Engineer: The target is holo-[acyl-carrier-protein] synthase from Gammaproteobacteria: MIYGTGVDLTTISRIRRAHERFGERFARRFLHAEEWLQYTRHNRPERFLAKRFAVKEAAVKALGTGERQGVLLSDFYVIHDALGRPELHADGEAACLCRRHGIDALHVSLSDEGDTVAAFVILECR

The starting antibody Fv, numbered sequentially along each chain, is: VH: QVQLQESGPGLVKPSETLSLTCTVSGFSIGADFLHWVRQAPGKGLEWLGVIFSKVFQEYNTPFTSRLTISVDTSKNQFSLKLSSVTAADTAVYYCARFDDEYIDHWGQGTLVTVSS VL: EIVLTQSPDFQSVTPKEKVTITCRASQSVDKKLHWYQQKPDQSPKLLIKHASTLESGIPSRFSGSGSGTDFTLTINSLEAEDAATYYCQQSEGATTTFGQGTKLEIK

The two are predicted to dock like this:
Amino acid sequence: MIYGTGVDLTTISRIRRAHERFGERFARRFLHAEEWLQYTRHNRPERFLAKRFAVKEAAVKALGTGERQGVLLSDFYVIHDALGRPELHADGEAACLCRRHGIDALHVSLSDEGDTVAAFVILECR
Amino acid sequence: QVQLQESGPGLVKPSETLSLTCTVSGFSIGADFLHWVRQAPGKGLEWLGVIFSKVFQEYNTPFTSRLTISVDTSKNQFSLKLSSVTAADTAVYYCARFDDEYIDHWGQGTLVTVSS
Amino acid sequence: EIVLTQSPDFQSVTPKEKVTITCRASQSVDKKLHWYQQKPDQSPKLLIKHASTLESGIPSRFSGSGSGTDFTLTINSLEAEDAATYYCQQSEGATTTFGQGTKLEIK
């Protein structure tokens, strides 16, 4: 059963300007520790950050809690499987809410075109 | 069409907390940098701080200990709280949006007077 | 902190004259310098962005120039409606700052 869905559109150039102006302090506010090494190695950090921001915003929208309940964007992270497909994970308060609501699968899809990143998240429960 | 509108009490007592809300329409708060700027009577513009989504805030140095900017995305609003106010905090307060590196949209402004 | 100093603080001007307002930055802001007009009891309005780019809907009598530390706003043929206070703003630093303002009044 679908618990919720979320979509987010993020502008890469806006993320680039934020990163240029505020540096790594900006990235640390929403990246999870599991994502930090990949961020520091990335050739196009603005595109990396935009994709992560879009996924995390979409994930929060799919939970339906907004800023309430202590959920942070940094509670979510993306890793890639052996085929390079993105996998969405949660810990911290986001993971607590997933367990509370019986959410047992998190699905993510990403696409980018020009200056725009789109992210879709589907949360499933039994 | 982008619109920003400030609301809140026009009078605040010294040592109390000044609290204002900006209601936003025509865009989603999660996508833009949102600012507070103030102007004391007969004086120039003073930048207070910025919020990007609910994840990043930056404040002008004199205000770092007293100022909090927050967002409520469910109401499409962002807010300012300034603690321990004095008469020096009497000003017109503007909420504003940057489209790029400049302010492309300003609220109407709201006068807040700090007086006993 | 990047300090912006405008000159003059005040100028009494005659319609149809050319008016020049300057903004000097304490350190280079490249072209990240923007100009605003504020009429009495109104919110500021963007005139010029990135030193020289005219905002949509702003009359062509307004122009901007400069780079680095020295910037100029020019009104080529002043109209009575241009009586206002003008502010420069920089976006190079982590914090945004404004100039102290230049007030233009009609003689």
């Amino acid at each position: 059963m679908i618990y919720g869905t979320g979509v987010d559109l993020t502008t890469i150039s806006r993320i680039r300007r934020a990163h240029e102006r505020f540096g790594e302090r900006f990235a640390r506010r929403f990246l999870h520790a599991e994502e930090w090494l990949q961020y520091t190695r990335h050739n196009r950090p603005e595109r990396f950050l935009a994709k992560r921001f879009a996924v995390k915003e979409a994930a929060v929208k799919a939970l339906g809690t907004g800023e309430r309940q202590g959920v942070l964007l940094s509670d979510f992270y993306v890793i890639h499987d052996a085929l390079g497909r993105p996998e969405l994970h949660a810990d911290g308060e986001a993971a607590c809410l997933c367990r509370r609501h019986g959410i047992d699968a998190l699905h993510v899809s990403l696409s980018d075109e020009g200056d725009t990143v789109a992210a879709f998240v589907i949360l499933e429960c039994r | 069409q982008v619109q920003l509108q400030e609301s809140g009490p026009g009078l605040v007592k010294p040592s109390e907390t000044l609290s204002l809300t900006c209601t936003v329409s025509g865009f989603s708060i999660g996508a833009d940098f949102l600012h507070w700027v103030r102007q004391a009577p007969g004086k120039g513009l003073e930048w207070l701080g910025v919020i990007f989504s609910k994840v990043f805030q930056e404040y002008n140095t004199p205000f770092t200990s007293r100022l909090t900017i927050s967002v409520d995305t469910s109401k499409n609003q962002f807010s300012l709280k300034l603690s321990s106010v004095t008469a020096a905090d009497t000003a017109v307060y503007y909420c504003a949006r940057f489209d790029d590196e400049y302010i492309d949209h300003w609220g109407q402004g709201t006068l807040v007077t700090v007086s006993s | 902190e990047i300090v912006l100093t405008q000159s003059p603080d005040f100028q009494s001007v005659t319609p149809k004259e050319k008016v020049t307002i300057t903004c000097r930055a304490s350190q280079s802001v490249d072209k990240k310098l923007h100009w605003y007009q504020q009429k009495p009891d109104q919110s500021p309005k963007l005139l010029i962005k990135h030193a020289s780019t005219l905002e949509s809907g702003i009359p062509s009598r307004f122009s901007g120039s400069g780079s680095g530390t020295d910037f100029t706003l020019t009104i080529n043929s002043l109209e009575a409606e241009d009586a206002a206070t003008y502010y420069c703003q920089q976006s190079e630093g982590a914090t945004t700052t404004f100039g102290q303002g230049t007030k233009l009044e009609i003689k």

Analyst: All structures and binding changes here are computed predictions, not measurements.

Engineer: Can I order heavy Phe56 to Ile with heavy Gln57 to Glu without worrying about losing binding?

Analyst: Yes, predicted binding improves greatly, and this variant becomes the current lead. Like the old ring, Ile56 sits against target Phe22, Arg25, Phe26 and Arg29. Heavy Glu57 turns a hydrogen bond with target Arg29 into a salt bridge, while heavy Val55 gains target Phe26 and Phe30. Charge pairing and a closer fit may both help, but their contributions can't be separated.

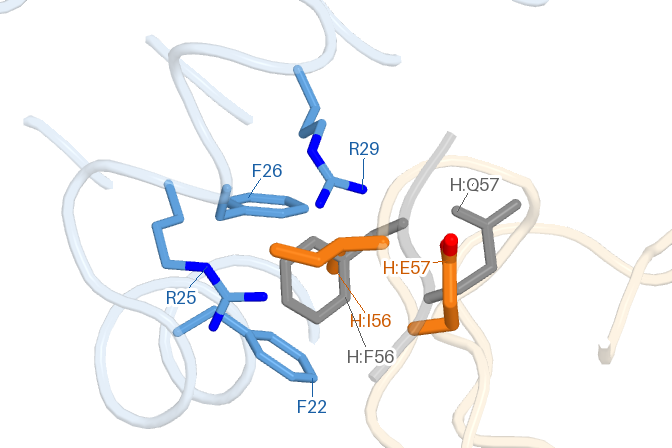
Heavy Phe56 to Ile and Gln57 to Glu, with old side chains gray, new ones orange, and target Phe22, Arg25, Phe26 and Arg29 blue. Only one of the repeated predictions is pictured each time, with dashes for its possible hydrogen bonds; the text counts only contacts that most of the models share.

Engineer: What does heavy Ala31 to Leu with heavy Val55 to Asp do to binding?

Analyst: It sharply weakens predicted binding. Leu31 keeps alanine's contact with target Phe53 and adds Arg14 and Ile15. Asp55, however, gives up valine's packing against target Phe26, Phe30 and Phe53, along with its backbone hydrogen bond to Arg29. A carboxylate probably suits that aromatic patch poorly, though the leucine may share the blame.

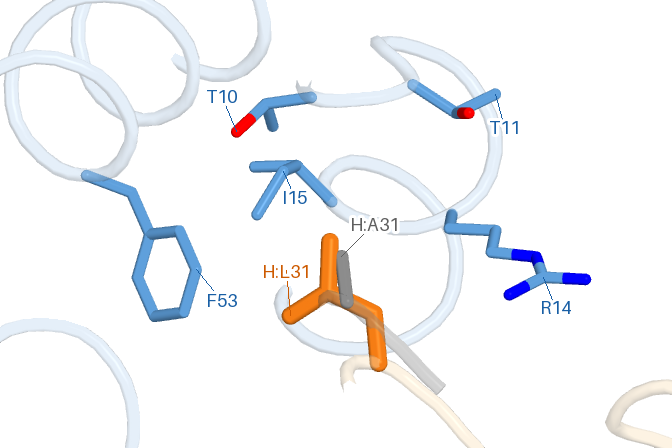
Heavy Ala31 to Leu beside target Arg14, Ile15 and Phe53.

Engineer: Evaluate heavy Gly30 to Ser with heavy Ile56 to Tyr: better binder, worse binder, or equivalent?

Analyst: A much worse binder, as modelled. Gly30 grazes target Phe53, whereas serine finds no lasting partner. Tyr56 meets the same four residues as isoleucine, but heavy Val55 loses target Phe26. The ring may crowd its neighbour, or replacing glycine may restrict the backbone.

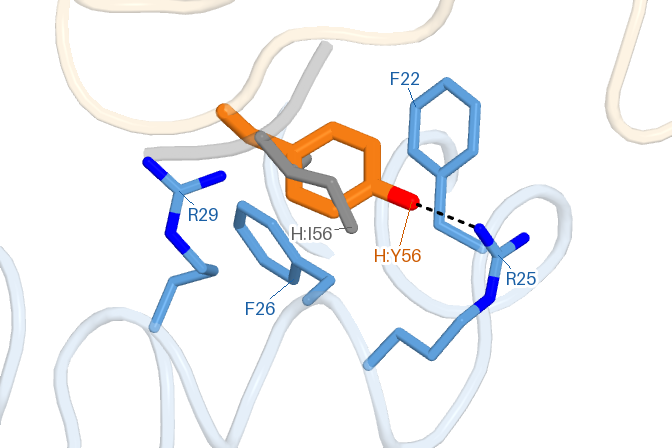
Heavy Ile56 to Tyr beside target Phe22, Arg25, Phe26 and Arg29.

Engineer: True or false: relative to the current lead, heavy Phe98 to Asp would favor binding.

Analyst: True, predicted binding improves, so this mutation joins the current lead. Phe98 has no stable target contact, while Asp98 forms a salt bridge with target Arg17. Heavy Asp100 loses its own bridge to that arginine, and heavy Glu101 now rests against it. Position 98 may simply be the better place to present a negative charge.

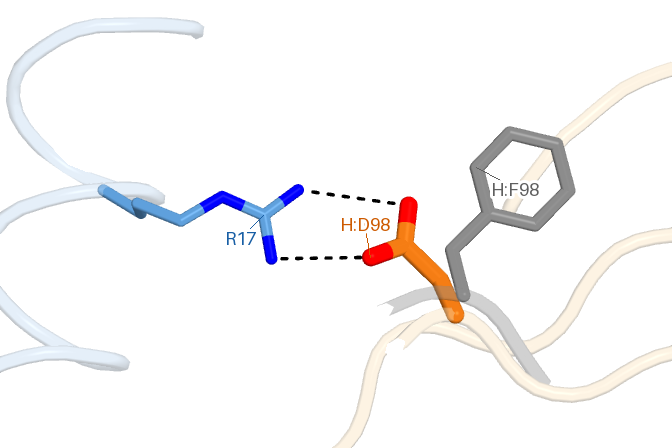
Heavy Phe98 to Asp beside target Arg17.

Engineer: Would you keep the heavy Asp32 to Glu variant or drop it?

Analyst: Drop it; predicted binding suffers. Both acids pair with target Arg14, glutamate also packs against it, and further contacts appear elsewhere, so the contacts don't explain the loss. The longer, more flexible side chain may cost more to hold in place.

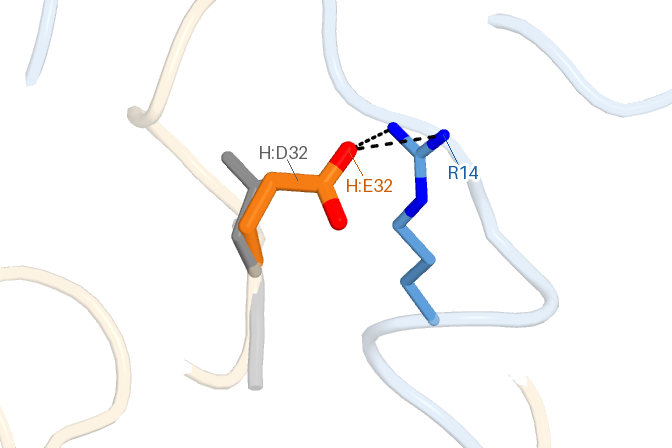
Heavy Asp32 to Glu beside target Arg14.

Engineer: Can I order heavy Ala31 to Asn with heavy Phe33 to Leu and expect to retain binding?

Analyst: No, binding is predicted to drop. Position 31 trades packing on target Phe53 for hydrogen bonds to the backbone of target Leu9 and Thr11. Position 33 shifts from target Arg17 and Ala18 to Arg21 and Phe22, and heavy Asp98 loses its salt bridge. Loosening the hold on Arg17 plausibly outweighs the new contacts.

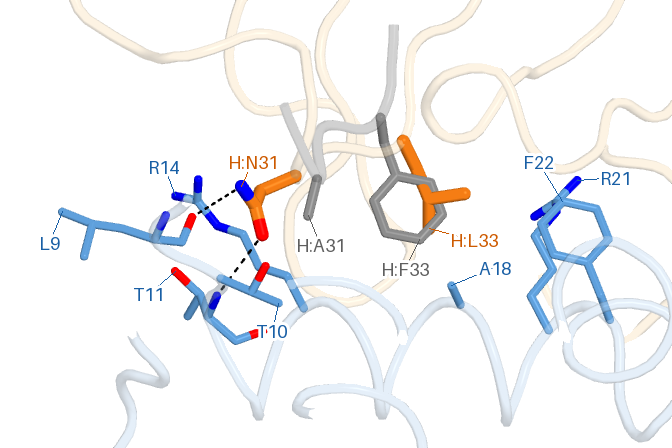
Heavy Ala31 to Asn and Phe33 to Leu beside target Leu9, Thr11, Ala18, Arg21 and Phe22.

Engineer: What does heavy Asp32 to Glu with light Gly93 to Ser do to binding?

Analyst: It weakens computed binding. Glu32 preserves the bridge to target Arg14, but light Ser93 lacks glycine's faint contact with target Arg21, and light Ala94 loses its backbone hydrogen bond there. Glu32 is already unfavorable alone, so the serine's effect is unclear.

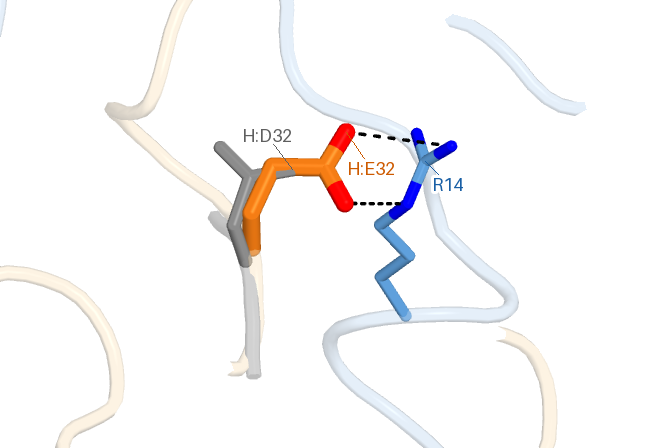
Heavy Asp32 to Glu beside target Arg14.

Engineer: Evaluate heavy Asp98 to Ser with heavy Asp100 to Tyr: better, worse, or equivalent?

Analyst: A worse binder, by prediction. Tyr100 lies against target Arg17, which Asp100 only brushes, but Ser98 forfeits the salt bridge to that residue. Packing on this arginine seems a poor substitute for pairing with its charge.

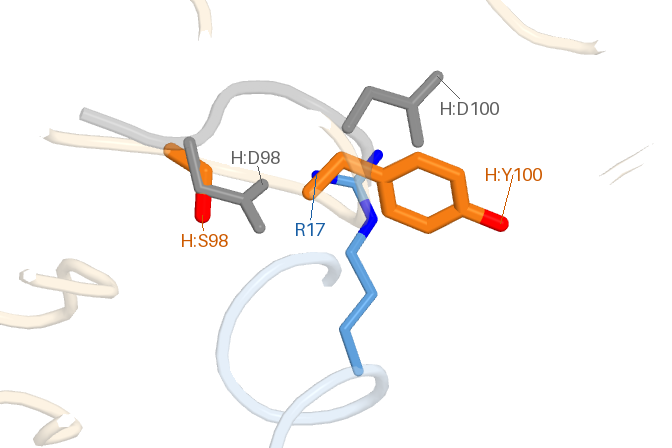
Heavy Asp98 to Ser and Asp100 to Tyr beside target Arg17.

Engineer: True or false: heavy Phe52 to Tyr with heavy Asp98 to Trp would favor binding over the current lead.

Analyst: False; the pair is predicted to disfavor binding strongly. Phe52 nestles among target Arg14, Ile15, Ala18 and Phe26, whereas Tyr52 moves to Arg21 and Phe22, hydrogen bonding with the arginine. Trp98 cannot keep the salt bridge to target Arg17, and heavy Glu58 loses its bridge to target Arg25. Both displaced packing and lost charge pairs probably contribute.

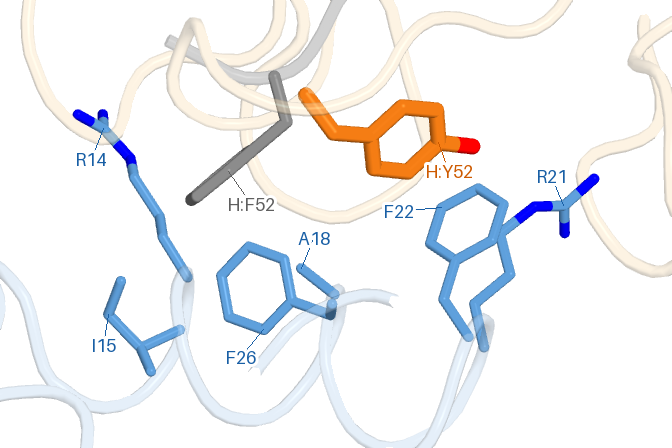
Heavy Phe52 to Tyr beside target Arg14, Ile15, Ala18, Arg21, Phe22 and Phe26.

Engineer: Would you keep or drop heavy Lys54 to Arg with heavy Val55 to Glu?

Analyst: Drop it; modelled binding falls. Arg54 retains lysine's salt bridge to target Glu57 and adds one to target Glu67. Glu55 keeps the backbone hydrogen bond to target Arg29 and touches Leu73, but loses valine's packing on Phe26, Arg29 and Phe53. The extra bridge apparently cannot repay that lost packing.

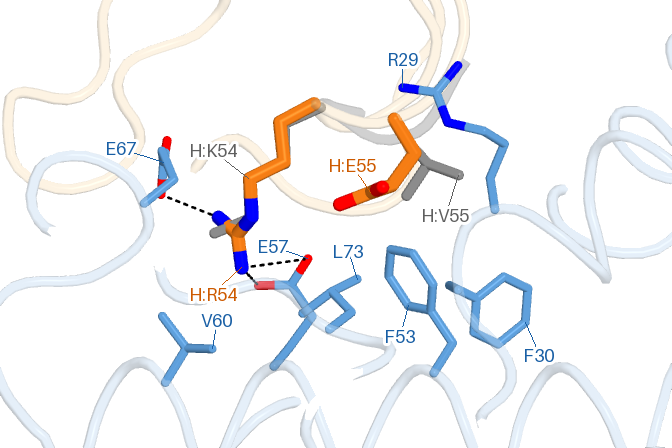
Heavy Lys54 to Arg and Val55 to Glu beside target Arg29, Phe53, Glu57, Glu67 and Leu73.

Engineer: Can I order heavy Asp32 to Glu with heavy Phe52 to Tyr without risking binding?

Analyst: No, a large drop is predicted. Glu32 still pairs with target Arg14, while Tyr52 keeps target Ile15, Ala18 and Phe26 but leaves Arg14. Heavy Ala31 and Ser53 both lose target Phe53. This fares worse than Glu32 alone, suggesting that tyrosine's hydroxyl fits badly in a largely nonpolar site.

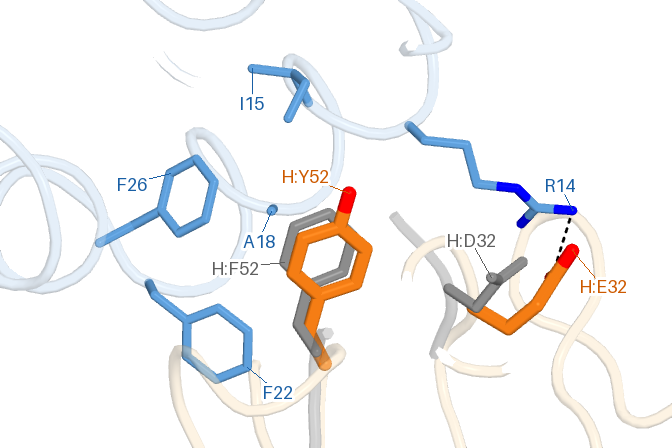
Heavy Asp32 to Glu and Phe52 to Tyr beside target Arg14, Ile15, Ala18 and Phe26.

Engineer: What does heavy Phe33 to Val with heavy Asp98 to Arg do to binding?

Analyst: It greatly weakens predicted binding. The smaller Val33 loses the ring's contacts with target Arg17 and Ala18, and Arg98 puts a positive charge near Arg17 in place of a salt bridge. Heavy Phe52 also slips off target Arg14, Ile15 and Phe26. Repulsion and lost packing likely compound each other.

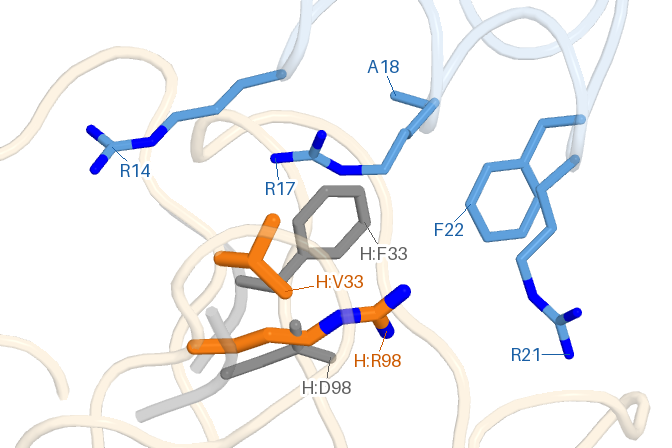
Heavy Phe33 to Val and Asp98 to Arg beside target Arg14, Arg17 and Ala18.

Engineer: Evaluate heavy Asp32 to Asn with heavy Glu58 to Trp: better, worse, or equivalent?

Analyst: A far worse binder, according to the prediction. Asn32 still hydrogen bonds with target Arg14, and Trp58 lies against target Phe22 and Arg25, but the salt bridges to both arginines disappear. Neutral contacts seem unable to replace them, though neither mutation is tested alone.

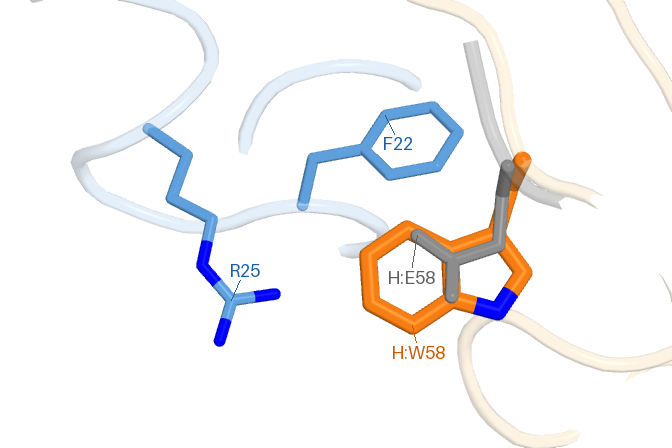
Heavy Glu58 to Trp beside target Phe22 and Arg25.

Engineer: True or false: heavy Ile29 to Val with heavy Lys54 to Tyr would favor binding over the current lead.

Analyst: False; binding is expected to weaken. Neither residue at heavy position 29 steadily engages the target. Tyr54 keeps contact with target Leu73 and hydrogen bonds to target Glu57 and Arg68, but lysine's salt bridge is gone. Heavy Asp72 also ends up near target Glu67, a like charge, so poorer electrostatics may be responsible.

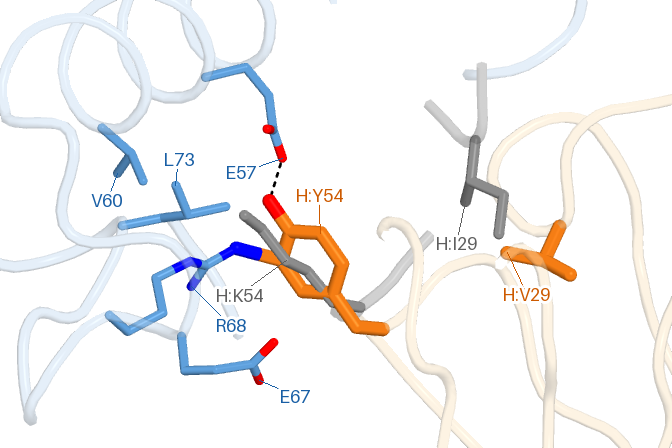
Heavy Ile29 to Val and Lys54 to Tyr, with target Glu57, Glu67, Arg68 and Leu73.

Engineer: Would you keep the heavy Ile103 to Leu variant or drop it?

Analyst: Either way; predicted binding hardly shifts, and the current lead stays as it is. Heavy Asp99 gains a backbone hydrogen bond to target Arg17, but neither isoleucine nor leucine makes a persistent target contact, which may be why the swap is tolerated.

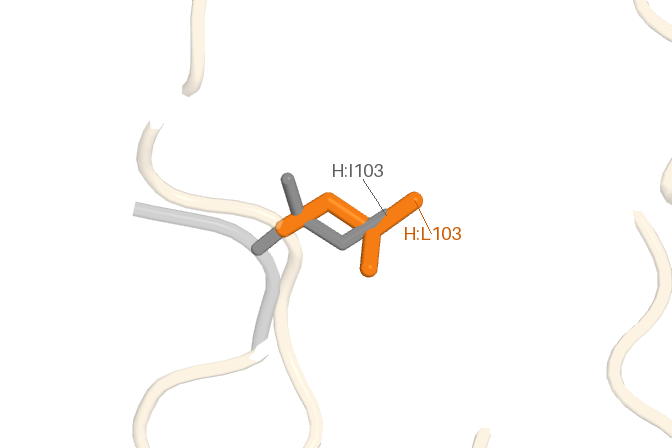
Heavy Ile103 to Leu, with no target residue close enough to draw.

Engineer: Can I order heavy Ser53 to Asp with light Gly93 to His without losing binding?

Analyst: No, computed binding declines. Heavy Asp53 keeps serine's contact with target Phe53 but brings a negative charge close to target Glu57. Light His93 loses glycine's glancing contact with target Arg21. Repulsion between the acids is a plausible cause, although the histidine could also matter.

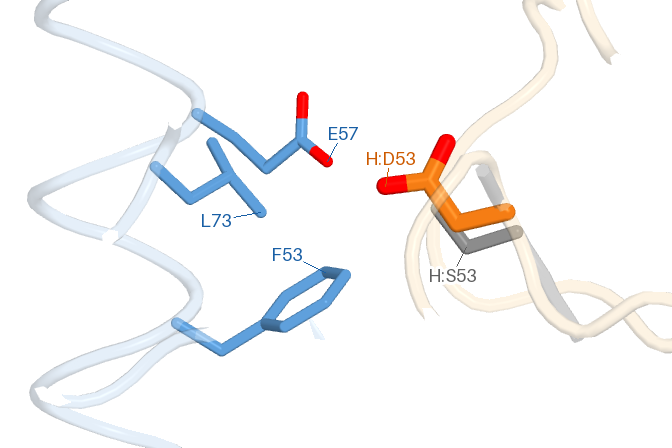
Heavy Ser53 to Asp beside target Phe53, Glu57 and Leu73.

Engineer: What does heavy Phe52 to Arg with heavy Ile56 to Thr do to binding?

Analyst: It severely weakens predicted binding. No reliable bound arrangement emerges, so the new contacts are unknown. In the current lead, both nonpolar side chains touch target Phe26 and nearby arginines. Making one positive and the other smaller and polar probably undermines that core.

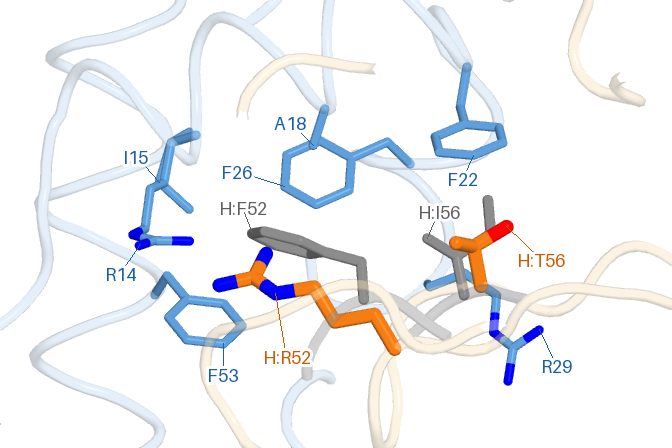
Heavy Phe52 to Arg and Ile56 to Thr, with target Arg14, Ile15, Phe22, Phe26 and Arg29.

Engineer: Which design is best overall?

Analyst: The one carrying heavy Phe56 to Ile, Gln57 to Glu and Phe98 to Asp. It is predicted to bind far better than the start, with moderate confidence in its interface: VH: QVQLQESGPGLVKPSETLSLTCTVSGFSIGADFLHWVRQAPGKGLEWLGVIFSKVIEEYNTPFTSRLTISVDTSKNQFSLKLSSVTAADTAVYYCARDDDEYIDHWGQGTLVTVSS VL: EIVLTQSPDFQSVTPKEKVTITCRASQSVDKKLHWYQQKPDQSPKLLIKHASTLESGIPSRFSGSGSGTDFTLTINSLEAEDAATYYCQQSEGATTTFGQGTKLEIK

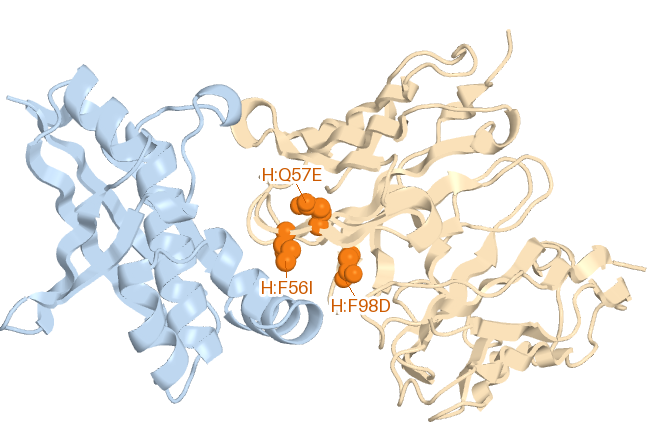
The final complex, with the target pale blue, the binder pale orange, and side chains that differ from the start as orange spheres.

Engineer: What does this target want from a binder?

Analyst: The predictions favor a nonpolar core bordered by matched charges, supplied mostly by the heavy chain. Heavy Phe33, Phe52, Val55 and Ile56 cover the target's helical surface around Ile15, Ala18, Phe22, Phe26 and Phe53, with the small heavy Ala31 and Ser53 alongside. Heavy Asp32, Asp98, Glu58 and Glu57 pair with target Arg14, Arg17, Arg25 and Arg29, respectively. Target Glu57 calls for a positive partner, which heavy Lys54 provides.

On the heavy chain, the predictions argue against lengthening Asp32, removing those salt bridges, placing acids at 53 or 55, shrinking Phe33, adding polarity at 52, or putting an aromatic ring at 56. Most of these warnings come from paired mutations, so they are less certain than the preference for aspartate at 32 and 98. Extra contacts alone do not reliably improve predicted binding; the favored side chains match the local charge while preserving the packing around them.